The binder covers a surface of an Actinomadura Rieske (2Fe-2S) protein made up of a short helix near the N-terminus, the loop that follows it, and neighboring strands joined by glycine-rich turns.

Target sequence: MTRLEGIRERLSEDPVVRVETAHGPYVVRLVGGRPVVHHALCPHRGGPLEDAYQVGGLLICAWHRSTFRARDGRTVHGPACSGLPVVPARFDGPDLVVDWPEEPSDATGA

The starting binder, an antibody Fv: VH: QVQLVQSGAEVKKPGASVKVSCKAFGYTFTKHFIHWVRQAPGQGLEWVGWIFPMLGITRYAQKFQGRVTMTRDTSISTAYMELSRLRSDDTAVYYCARLAETTRGYLDSWGQGTMVTVSS VL: DIQMTQSPSSVSASVGDRVTIACQASQYIFSLVNWYQQRPGKAPQLLIYKAKKLQSGVPSRFSGSGSGTDFTLTINSLQPEDFATYYCQQYITDAATFGGGTKLEIK

Predicted starting complex, target first:
Amino acid sequence: MTRLEGIRERLSEDPVVRVETAHGPYVVRLVGGRPVVHHALCPHRGGPLEDAYQVGGLLICAWHRSTFRARDGRTVHGPACSGLPVVPARFDGPDLVVDWPEEPSDATGA
Amino acid sequence: QVQLVQSGAEVKKPGASVKVSCKAFGYTFTKHFIHWVRQAPGQGLEWVGWIFPMLGITRYAQKFQGRVTMTRDTSISTAYMELSRLRSDDTAVYYCARLAETTRGYLDSWGQGTMVTVSS
Amino acid sequence: DIQMTQSPSSVSASVGDRVTIACQASQYIFSLVNWYQQRPGKAPQLLIYKAKKLQSGVPSRFSGSGSGTDFTLTINSLQPEDFATYYCQQYITDAATFGGGTKLEIK
Repeated sequence: MTRLEGIRERLSEDPVVRVETAHGPYVVRLVGGRPVVHHALCPHRGGPLEDAYQVGGLLICAWHRSTFRARDGRTVHGPACSGLPVVPARFDGPDLVVDWPEEPSDATGA
Repeated sequence: QVQLVQSGAEVKKPGASVKVSCKAFGYTFTKHFIHWVRQAPGQGLEWVGWIFPMLGITRYAQKFQGRVTMTRDTSISTAYMELSRLRSDDTAVYYCARLAETTRGYLDSWGQGTMVTVSS
Repeated sequence: DIQMTQSPSSVSASVGDRVTIACQASQYIFSLVNWYQQRPGKAPQLLIYKAKKLQSGVPSRFSGSGSGTDFTLTINSLQPEDFATYYCQQYITDAATFGGGTKLEIK
């Protein structure tokens, strides 16, 4: 698990926060008042998802309109073929605790 | 100068439909949500729904599901709200309002309002 | 759904008074609250955003405070033009849920 410090305060100023982690770039955003942590880059061609449109629980990449369900990253509409990586997270006081998969460096052979 | 100009007042009978327009000036129409908010006489503000003009995607309040349709014409920078099967308690002023940024949610410009009166 | 509860529903006050209007969210919403002023016969206008930031052109006698679930709009030294209805509005979701409003009447 990783502790991202001070995230509650940052989200009070901006509901979309880009973070750099040991697992790469991620975005923390509020979806219906709950924190969601997802990869910062669209799986289609790497569009920056801190700039995505958040629409009715959907994330829409501004580049080619790949569309994902914000809570779990499931692809709703292409062109992206794979889902958006979403990782479990919860607040612990002022901080966000992120539960990374067992392969934290993305050295999974990719 | 951001401005939203709405269509004129409407008088309708119960069971009819009304379509209110909201023409946008002074900004890139497709990049901002348009919210629709109504206010019955002497009452508070009630959110009806929004449209995102770039994609035509909408969300409606539960109360209006099945009776409201929001559309837009990006060639003339105009949003529309249509409410069907009107009843007397739909009598209200209907406002369109622009969301200042796509991900940060305050309504920074409002149309002048369109009075819709539903009476037999 | 998030509910926003305003109190009081109306208040009468004199010019020069300090008035405080409260808004409570049904769940934690950080500081993601806006306040709107609606003068009689007019469209609402944004007054305060992010709980405490004044919109351009809003007099400094207006202030906002709070975070989490409890929020306050304060008008110091009430002026005749402040006769209006005030609405809080959450924006932690994409549904623009308003409070019931507080009508401010000048004695």

Residues are numbered sequentially along each chain, not by an antibody scheme. All the structures and outcomes here are computed predictions, with no experimental check. Each round makes a substitution in the current lead, meaning the best design so far.

Round 1 changes light-chain Ser31 to Glu in CDR-L1, and the variant is predicted to be a weaker binder than the starting design. A small hydroxyl side chain gives way to a longer, negatively charged one. Neither design can be placed reliably on the target, so contacts cannot explain the difference. Ser31 stays.

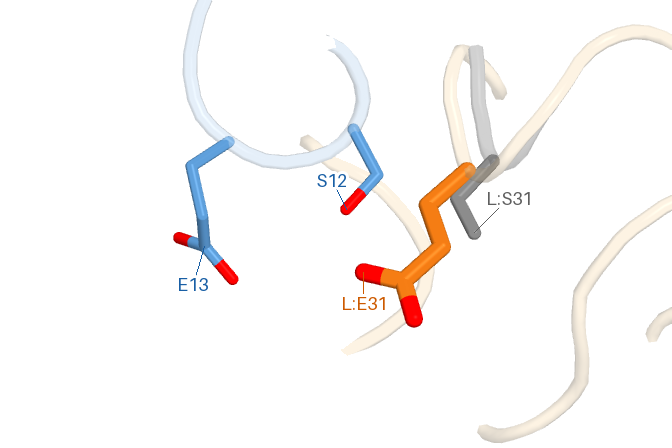
Light-chain Ser31 to Glu, with the old side chain in gray, the new one in orange, and target Ser12 and Glu13 in blue. These views use one predicted model apiece and draw its polar contacts as dashes; the text follows the consensus of the predictions, so the two can differ.

Round 2, light-chain Ile29 to Leu in CDR-L1, is modelled as binding more tightly than the starting design. The complex now settles into a defined arrangement, although Leu29 makes no consistent contact with the target. Moving the side-chain branch away from the backbone may help the loop position its other residues. This variant becomes the current lead.

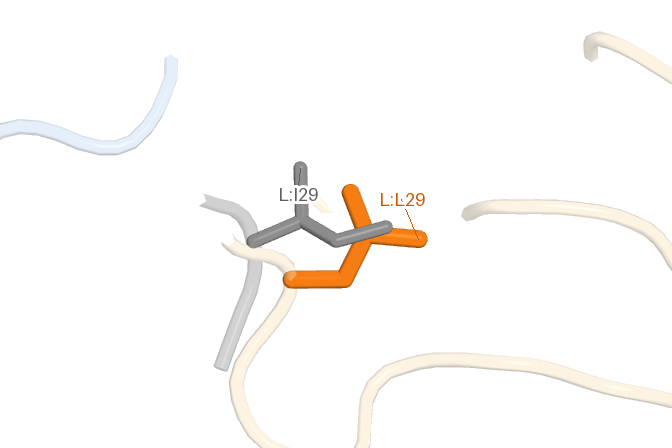
Light-chain Ile29 to Leu, with no target residue near enough to show.

In round 3, light-chain Tyr28 to Arg is predicted to reduce affinity sharply compared with the current lead. Tyr28 only grazes Arg8 and Ser12 on the target helix, yet with Arg there the binder's placement becomes uncertain. A new positive charge beside target Arg8 could be repulsive, or the ring may help shape CDR-L1. Tyr28 is kept.

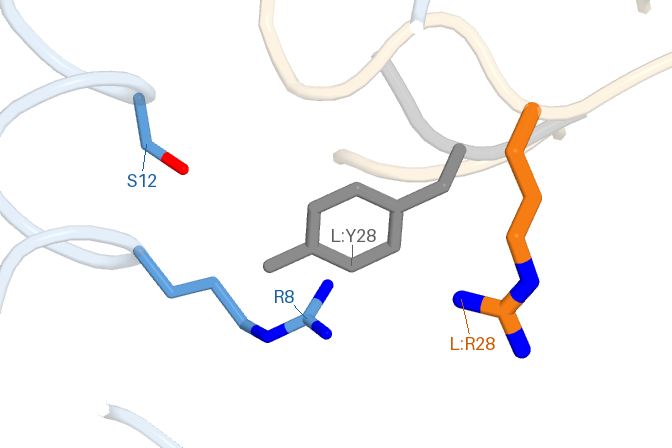
Light-chain Tyr28 to Arg, beside target Arg8 and Ser12.

Round 4 sets light-chain Phe30 to Glu against the current lead, and predicted binding is far weaker. This CDR-L1 ring nestles among target Leu11, Leu30 and Phe91, with Arg8 and Ser12 alongside. The Glu variant has no reliable binding mode. Burying a carboxylate among hydrocarbon side chains is costly, which probably compounds the loss of the ring, and the substitution is dropped.

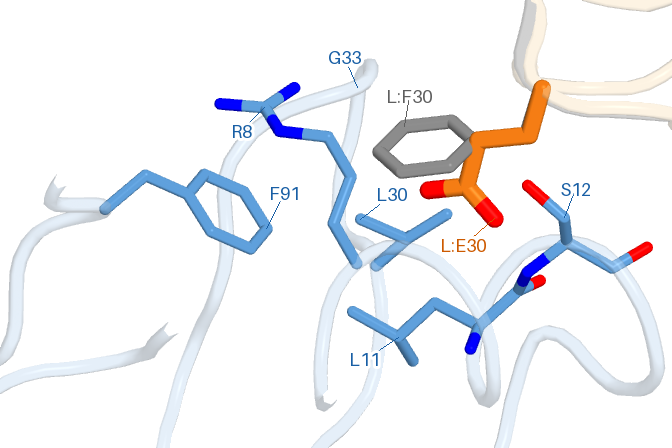
Light-chain Phe30 to Glu, overlaid on the earlier pose, with target Arg8, Leu11, Ser12, Leu30 and Phe91.

The round 5 variant, light-chain Ile92 to Gln in CDR-L3, is expected to be a weaker binder than the current lead. Ile92 rests against target Gly33, while Gln leaves the complex poorly defined. Glycine exposes its backbone to close approach, and a compact nonpolar side chain may cover it better than a flexible amide. The lead keeps Ile92.

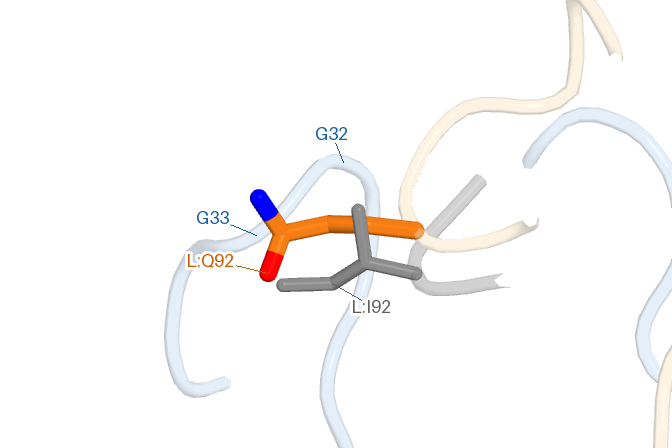
Light-chain Ile92 to Gln, next to target Gly32 and Gly33.

Round 6 takes light-chain Ser31 to Trp, which is computed to bind much less tightly than the current lead. In the lead, Ser31 sits against target Ser12 and hydrogen-bonds to its backbone. With Trp, no dependable placement emerges. Together with the Glu result, this suggests that the space beside the helix suits a small hydrogen-bonding residue, and Ser31 remains.

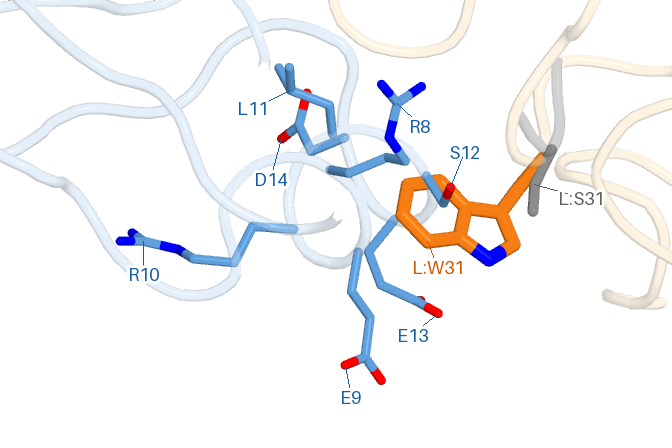
Light-chain Ser31 to Trp, overlaid on the earlier pose, with target Arg8 through Asp14.

In round 7, heavy-chain Thr102 to Leu in CDR-H3 is predicted to lower affinity relative to the current lead. Thr102 leans on target Tyr53, whereas Leu finds no lasting contact. Extra hydrophobic surface helps only if it reaches a partner, and the shorter, branched threonine may hold this loop closer to the strand. Thr102 stays.

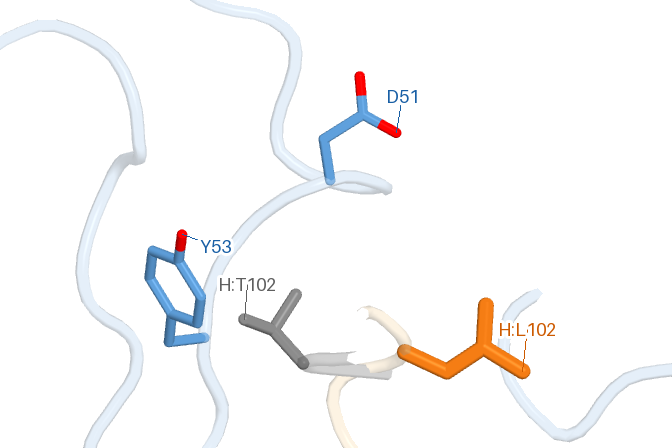
Heavy-chain Thr102 to Leu, near target Asp51 and Tyr53.

Round 8 compares light-chain Phe30 to Gln with the current lead: modelled binding is far weaker. The ring's fit among target Leu11, Leu30 and Phe91 again gives way to an uncertain complex. Since Gln is neutral, charge alone is unlikely to explain the Glu result, and the patch seems to need nonpolar bulk. Gln is set aside.

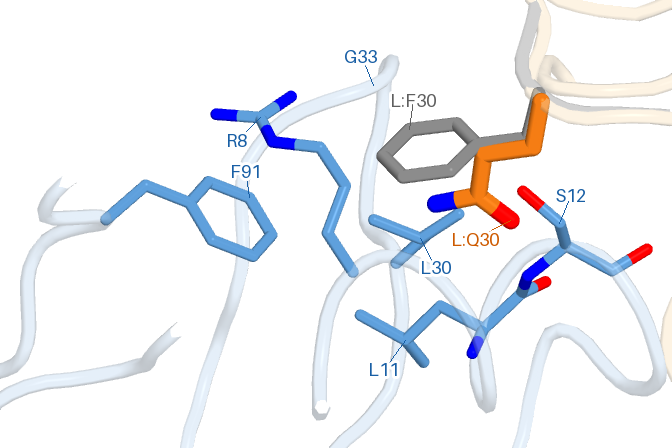
Light-chain Phe30 to Gln, superposed on the earlier pose, with target Arg8, Leu11, Ser12, Leu30 and Phe91.

Round 9, light-chain Phe30 to Tyr, gives a weaker predicted binder than the current lead, though the drop is smaller than with Glu or Gln. Tyr still meets target Leu11, Leu30 and Phe91 but loses Arg8 and Ser12. The ring apparently preserves much of the fit, while the added hydroxyl may shift it or be awkward to bury. Phe30 is retained.

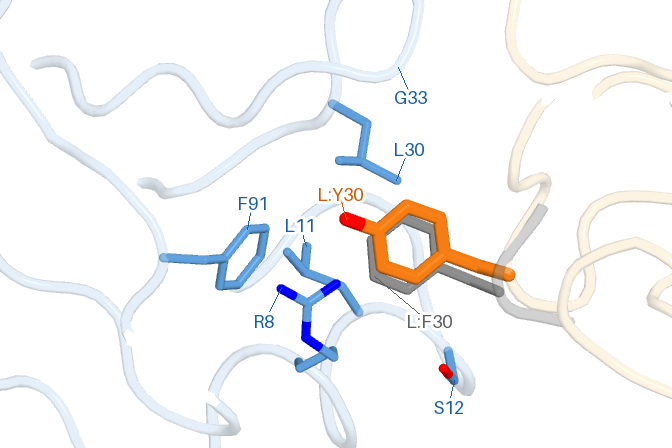
Light-chain Phe30 to Tyr, among target Arg8, Leu11, Ser12, Leu30 and Phe91.

Round 10 changes heavy-chain Phe33 to Val in CDR-H1, and the variant is predicted to bind much more tightly than the current lead. Phe33 presses on target Val55, which the smaller Val only brushes. The gains appear in CDR-H3, where heavy-chain Thr103 now lies against target Tyr53 and Val55 and hydrogen-bonds to the Gln54 backbone. A plausible reading is that the bulky ring obstructs that loop's approach to the strand, so giving up some local contact improves the wider fit. Val33 is carried forward.

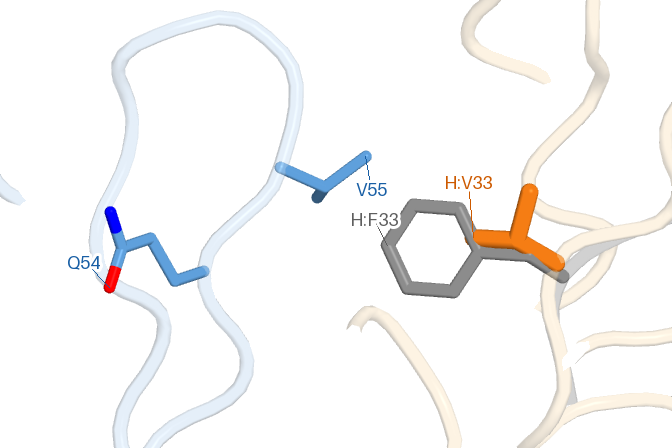
Heavy-chain Phe33 to Val, beside target Gln54 and Val55.

In round 11, light-chain Ile92 to Val is predicted to leave affinity about where the current lead has it. Contact with target Gly33 thins to a light touch on Gly32 and Gly33, while light-chain Thr93 comes to rest on Gly32. These shifts may offset each other. The turn seems to accept either branched nonpolar residue, and Ile92 stays.

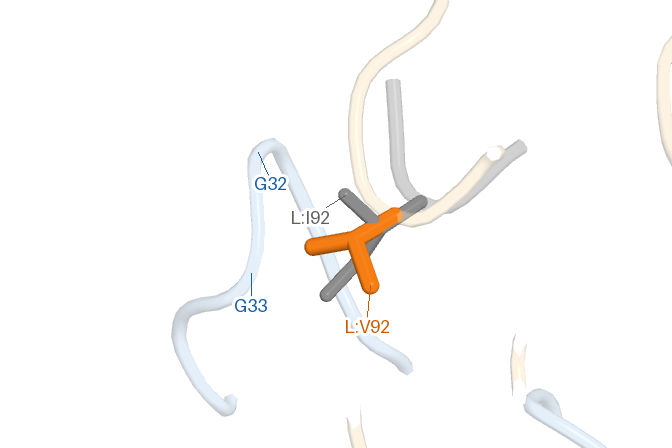
Light-chain Ile92 to Val, with target Gly32 and Gly33.

Round 12 puts heavy-chain Glu101 to Asp against the current lead, and computed binding is tighter. Neither acid holds a contact with the target, but the surrounding CDR-H3 rearranges. Heavy-chain Thr103 releases target Tyr53, Gln54 and Val55, and its neighbor Thr102 takes over the Gln54 backbone hydrogen bond and the Val55 contact. Heavy-chain Val33 also settles onto Val55. The charge is unchanged, so the shorter side chain probably acts through loop shape. Asp101 joins the lead.

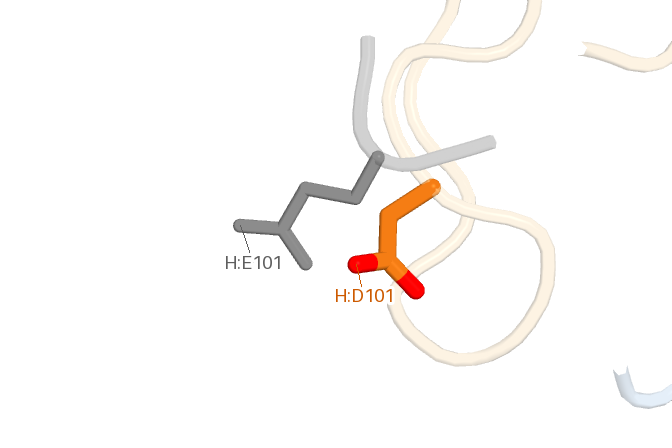
Heavy-chain Glu101 to Asp, with no target residue close enough to appear.

The round 13 variant, heavy-chain Thr103 to Pro, is essentially no different from the current lead in predicted binding. Both side chains lie against target Val16. With heavy-chain Thr102 now supplying the hydrogen bond to the strand, position 103 appears able to do without a hydroxyl and tolerate a more rigid backbone. The lead keeps Thr103.

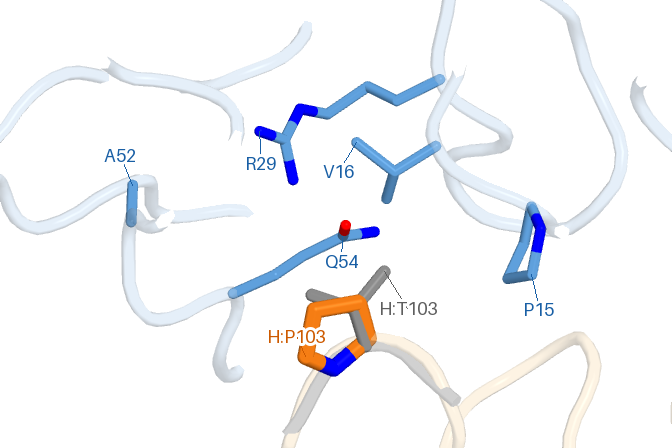
Heavy-chain Thr103 to Pro, near target Pro15, Val16, Arg29, Ala52 and Gln54.

Round 14, heavy-chain Leu55 to Trp in CDR-H2, is expected to bind far less tightly than the current lead. Leu55 fits against target Ile60, while Trp reaches to target Arg65 and His77. Heavy-chain Met54 also loses target Tyr53, and heavy-chain Thr102 loses target Val55. The large indole seems to gain its new partners by unsettling the existing hydrophobic fit, so Leu55 remains.

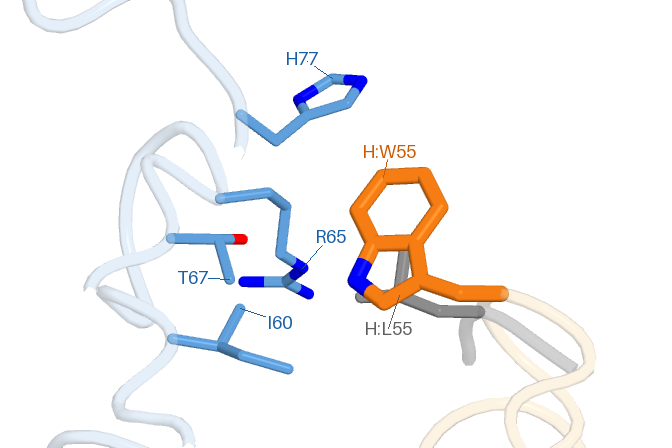
Heavy-chain Leu55 to Trp, with target Ile60, Arg65, Thr67 and His77.

In round 15, heavy-chain Lys31 to Thr in CDR-H1 is predicted to reduce affinity compared with the current lead. Lys31 lies along target Tyr53, whereas Thr only skims Tyr53 and Arg65. Heavy-chain Val33 gains contact with Tyr53, including a hydrogen bond from its own backbone, but heavy-chain Met54, Leu55 and Thr102 lose target Tyr53, Ile60 and Val55, respectively. Lysine's long hydrocarbon stem may steady the tyrosine in a position that suits the other loops. Lys31 is kept.

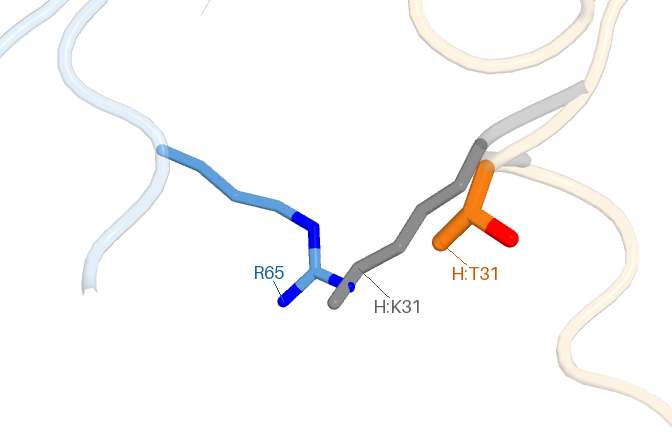
Heavy-chain Lys31 to Thr, with the old binder overlaid on the new pose, near target Arg65.

Round 16 compares light-chain Leu32 to Ile with the current lead, and the two are modelled as binding about equally. This CDR-L1 leucine sits against target Pro15, and Ile makes glancing contact with target Pro15 and Leu30. Keeping the same size and nonpolar character seems sufficient here. The lead is unchanged.

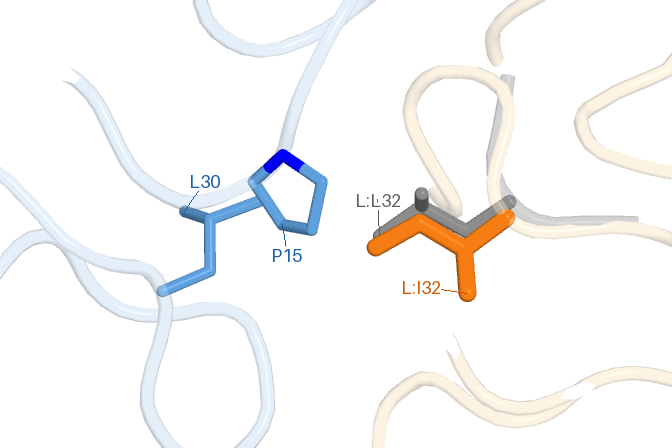
Light-chain Leu32 to Ile, beside target Pro15 and Leu30.

Round 17, light-chain Leu32 to Phe, yields a weaker predicted binder than the current lead. Phe keeps target Pro15 and adds Ser12 and Leu30, and heavy-chain Arg59 gains a hydrogen bond to the target Gly56 backbone. However, heavy-chain Arg104 loses its salt bridge with target Asp14. That loss, perhaps caused by crowding from the ring, may outweigh the added contacts. Leu32 stays.

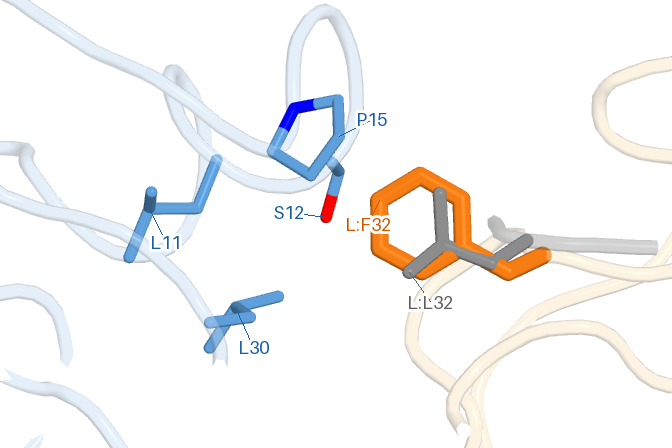
Light-chain Leu32 to Phe, with target Leu11, Ser12, Pro15 and Leu30.

Round 18 changes heavy-chain Phe52 to Ile in CDR-H2, and the variant is computed to bind much less tightly than the current lead. Phe52 spans target Tyr53, Val55 and Ile60, but Ile reaches only Val55. Heavy-chain Lys31 and Met54 also part from Tyr53, and heavy-chain Leu55 from Ile60. The broad ring probably organizes this whole cluster in a way that a smaller aliphatic residue cannot. Phe52 is retained.

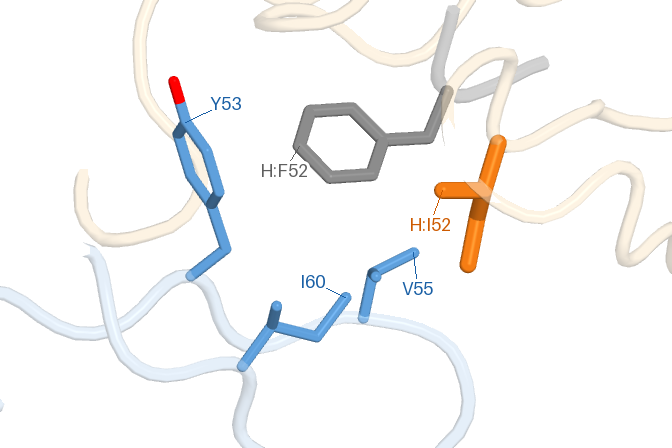
Heavy-chain Phe52 to Ile, facing target Tyr53, Val55 and Ile60.

The best design overall is the round 12 lead, carrying light-chain Ile29 to Leu, heavy-chain Phe33 to Val and heavy-chain Glu101 to Asp. It is predicted to bind far better than the start, and its interface is modelled with confidence.

Final sequence: VH: QVQLVQSGAEVKKPGASVKVSCKAFGYTFTKHVIHWVRQAPGQGLEWVGWIFPMLGITRYAQKFQGRVTMTRDTSISTAYMELSRLRSDDTAVYYCARLADTTRGYLDSWGQGTMVTVSS VL: DIQMTQSPSSVSASVGDRVTIACQASQYLFSLVNWYQQRPGKAPQLLIYKAKKLQSGVPSRFSGSGSGTDFTLTINSLQPEDFATYYCQQYITDAATFGGGTKLEIK

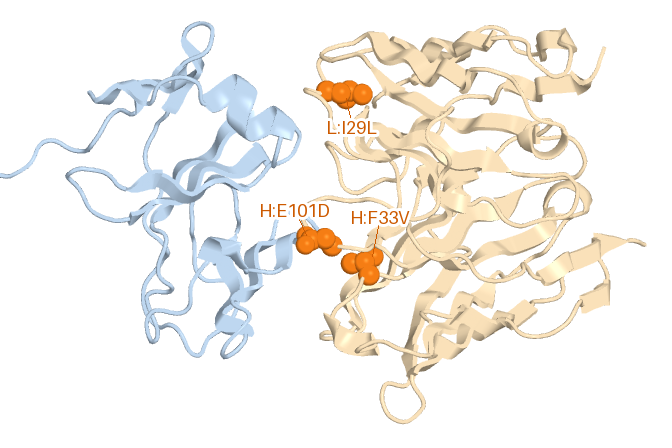
The whole final complex, with the target in pale blue, the binder in pale orange, and side chains that differ from the start as orange spheres.

For this target, the predictions favor an aromatic anchor on each chain. Light-chain Phe30 suits the patch formed by target Leu11, Leu30 and Phe91, and heavy-chain Phe52 suits target Tyr53, Val55 and Ile60, supported by heavy-chain Lys31, Met54 and Leu55. Nearby, they favor a small heavy-chain Val33 and a heavy-chain Thr102 that can hydrogen-bond to the target Gln54 backbone. Light-chain Leu29 and heavy-chain Asp101 appear to help indirectly, through loop shape.

Around the anchors, the preference is for a small polar residue at light-chain 31 and medium aliphatic residues at light-chain 32 and 92. In the final model, heavy-chain Arg104 pairs with target Asp14, and light-chain Lys52 and Lys53 pair with target Glu13, although no round tests these basic residues directly. The predictions argue against replacing either anchor or light-chain Tyr28 with the alternatives tried, and against large rings at light-chain 31 and 32 or heavy-chain 33 and 55, even where a ring adds contacts of its own.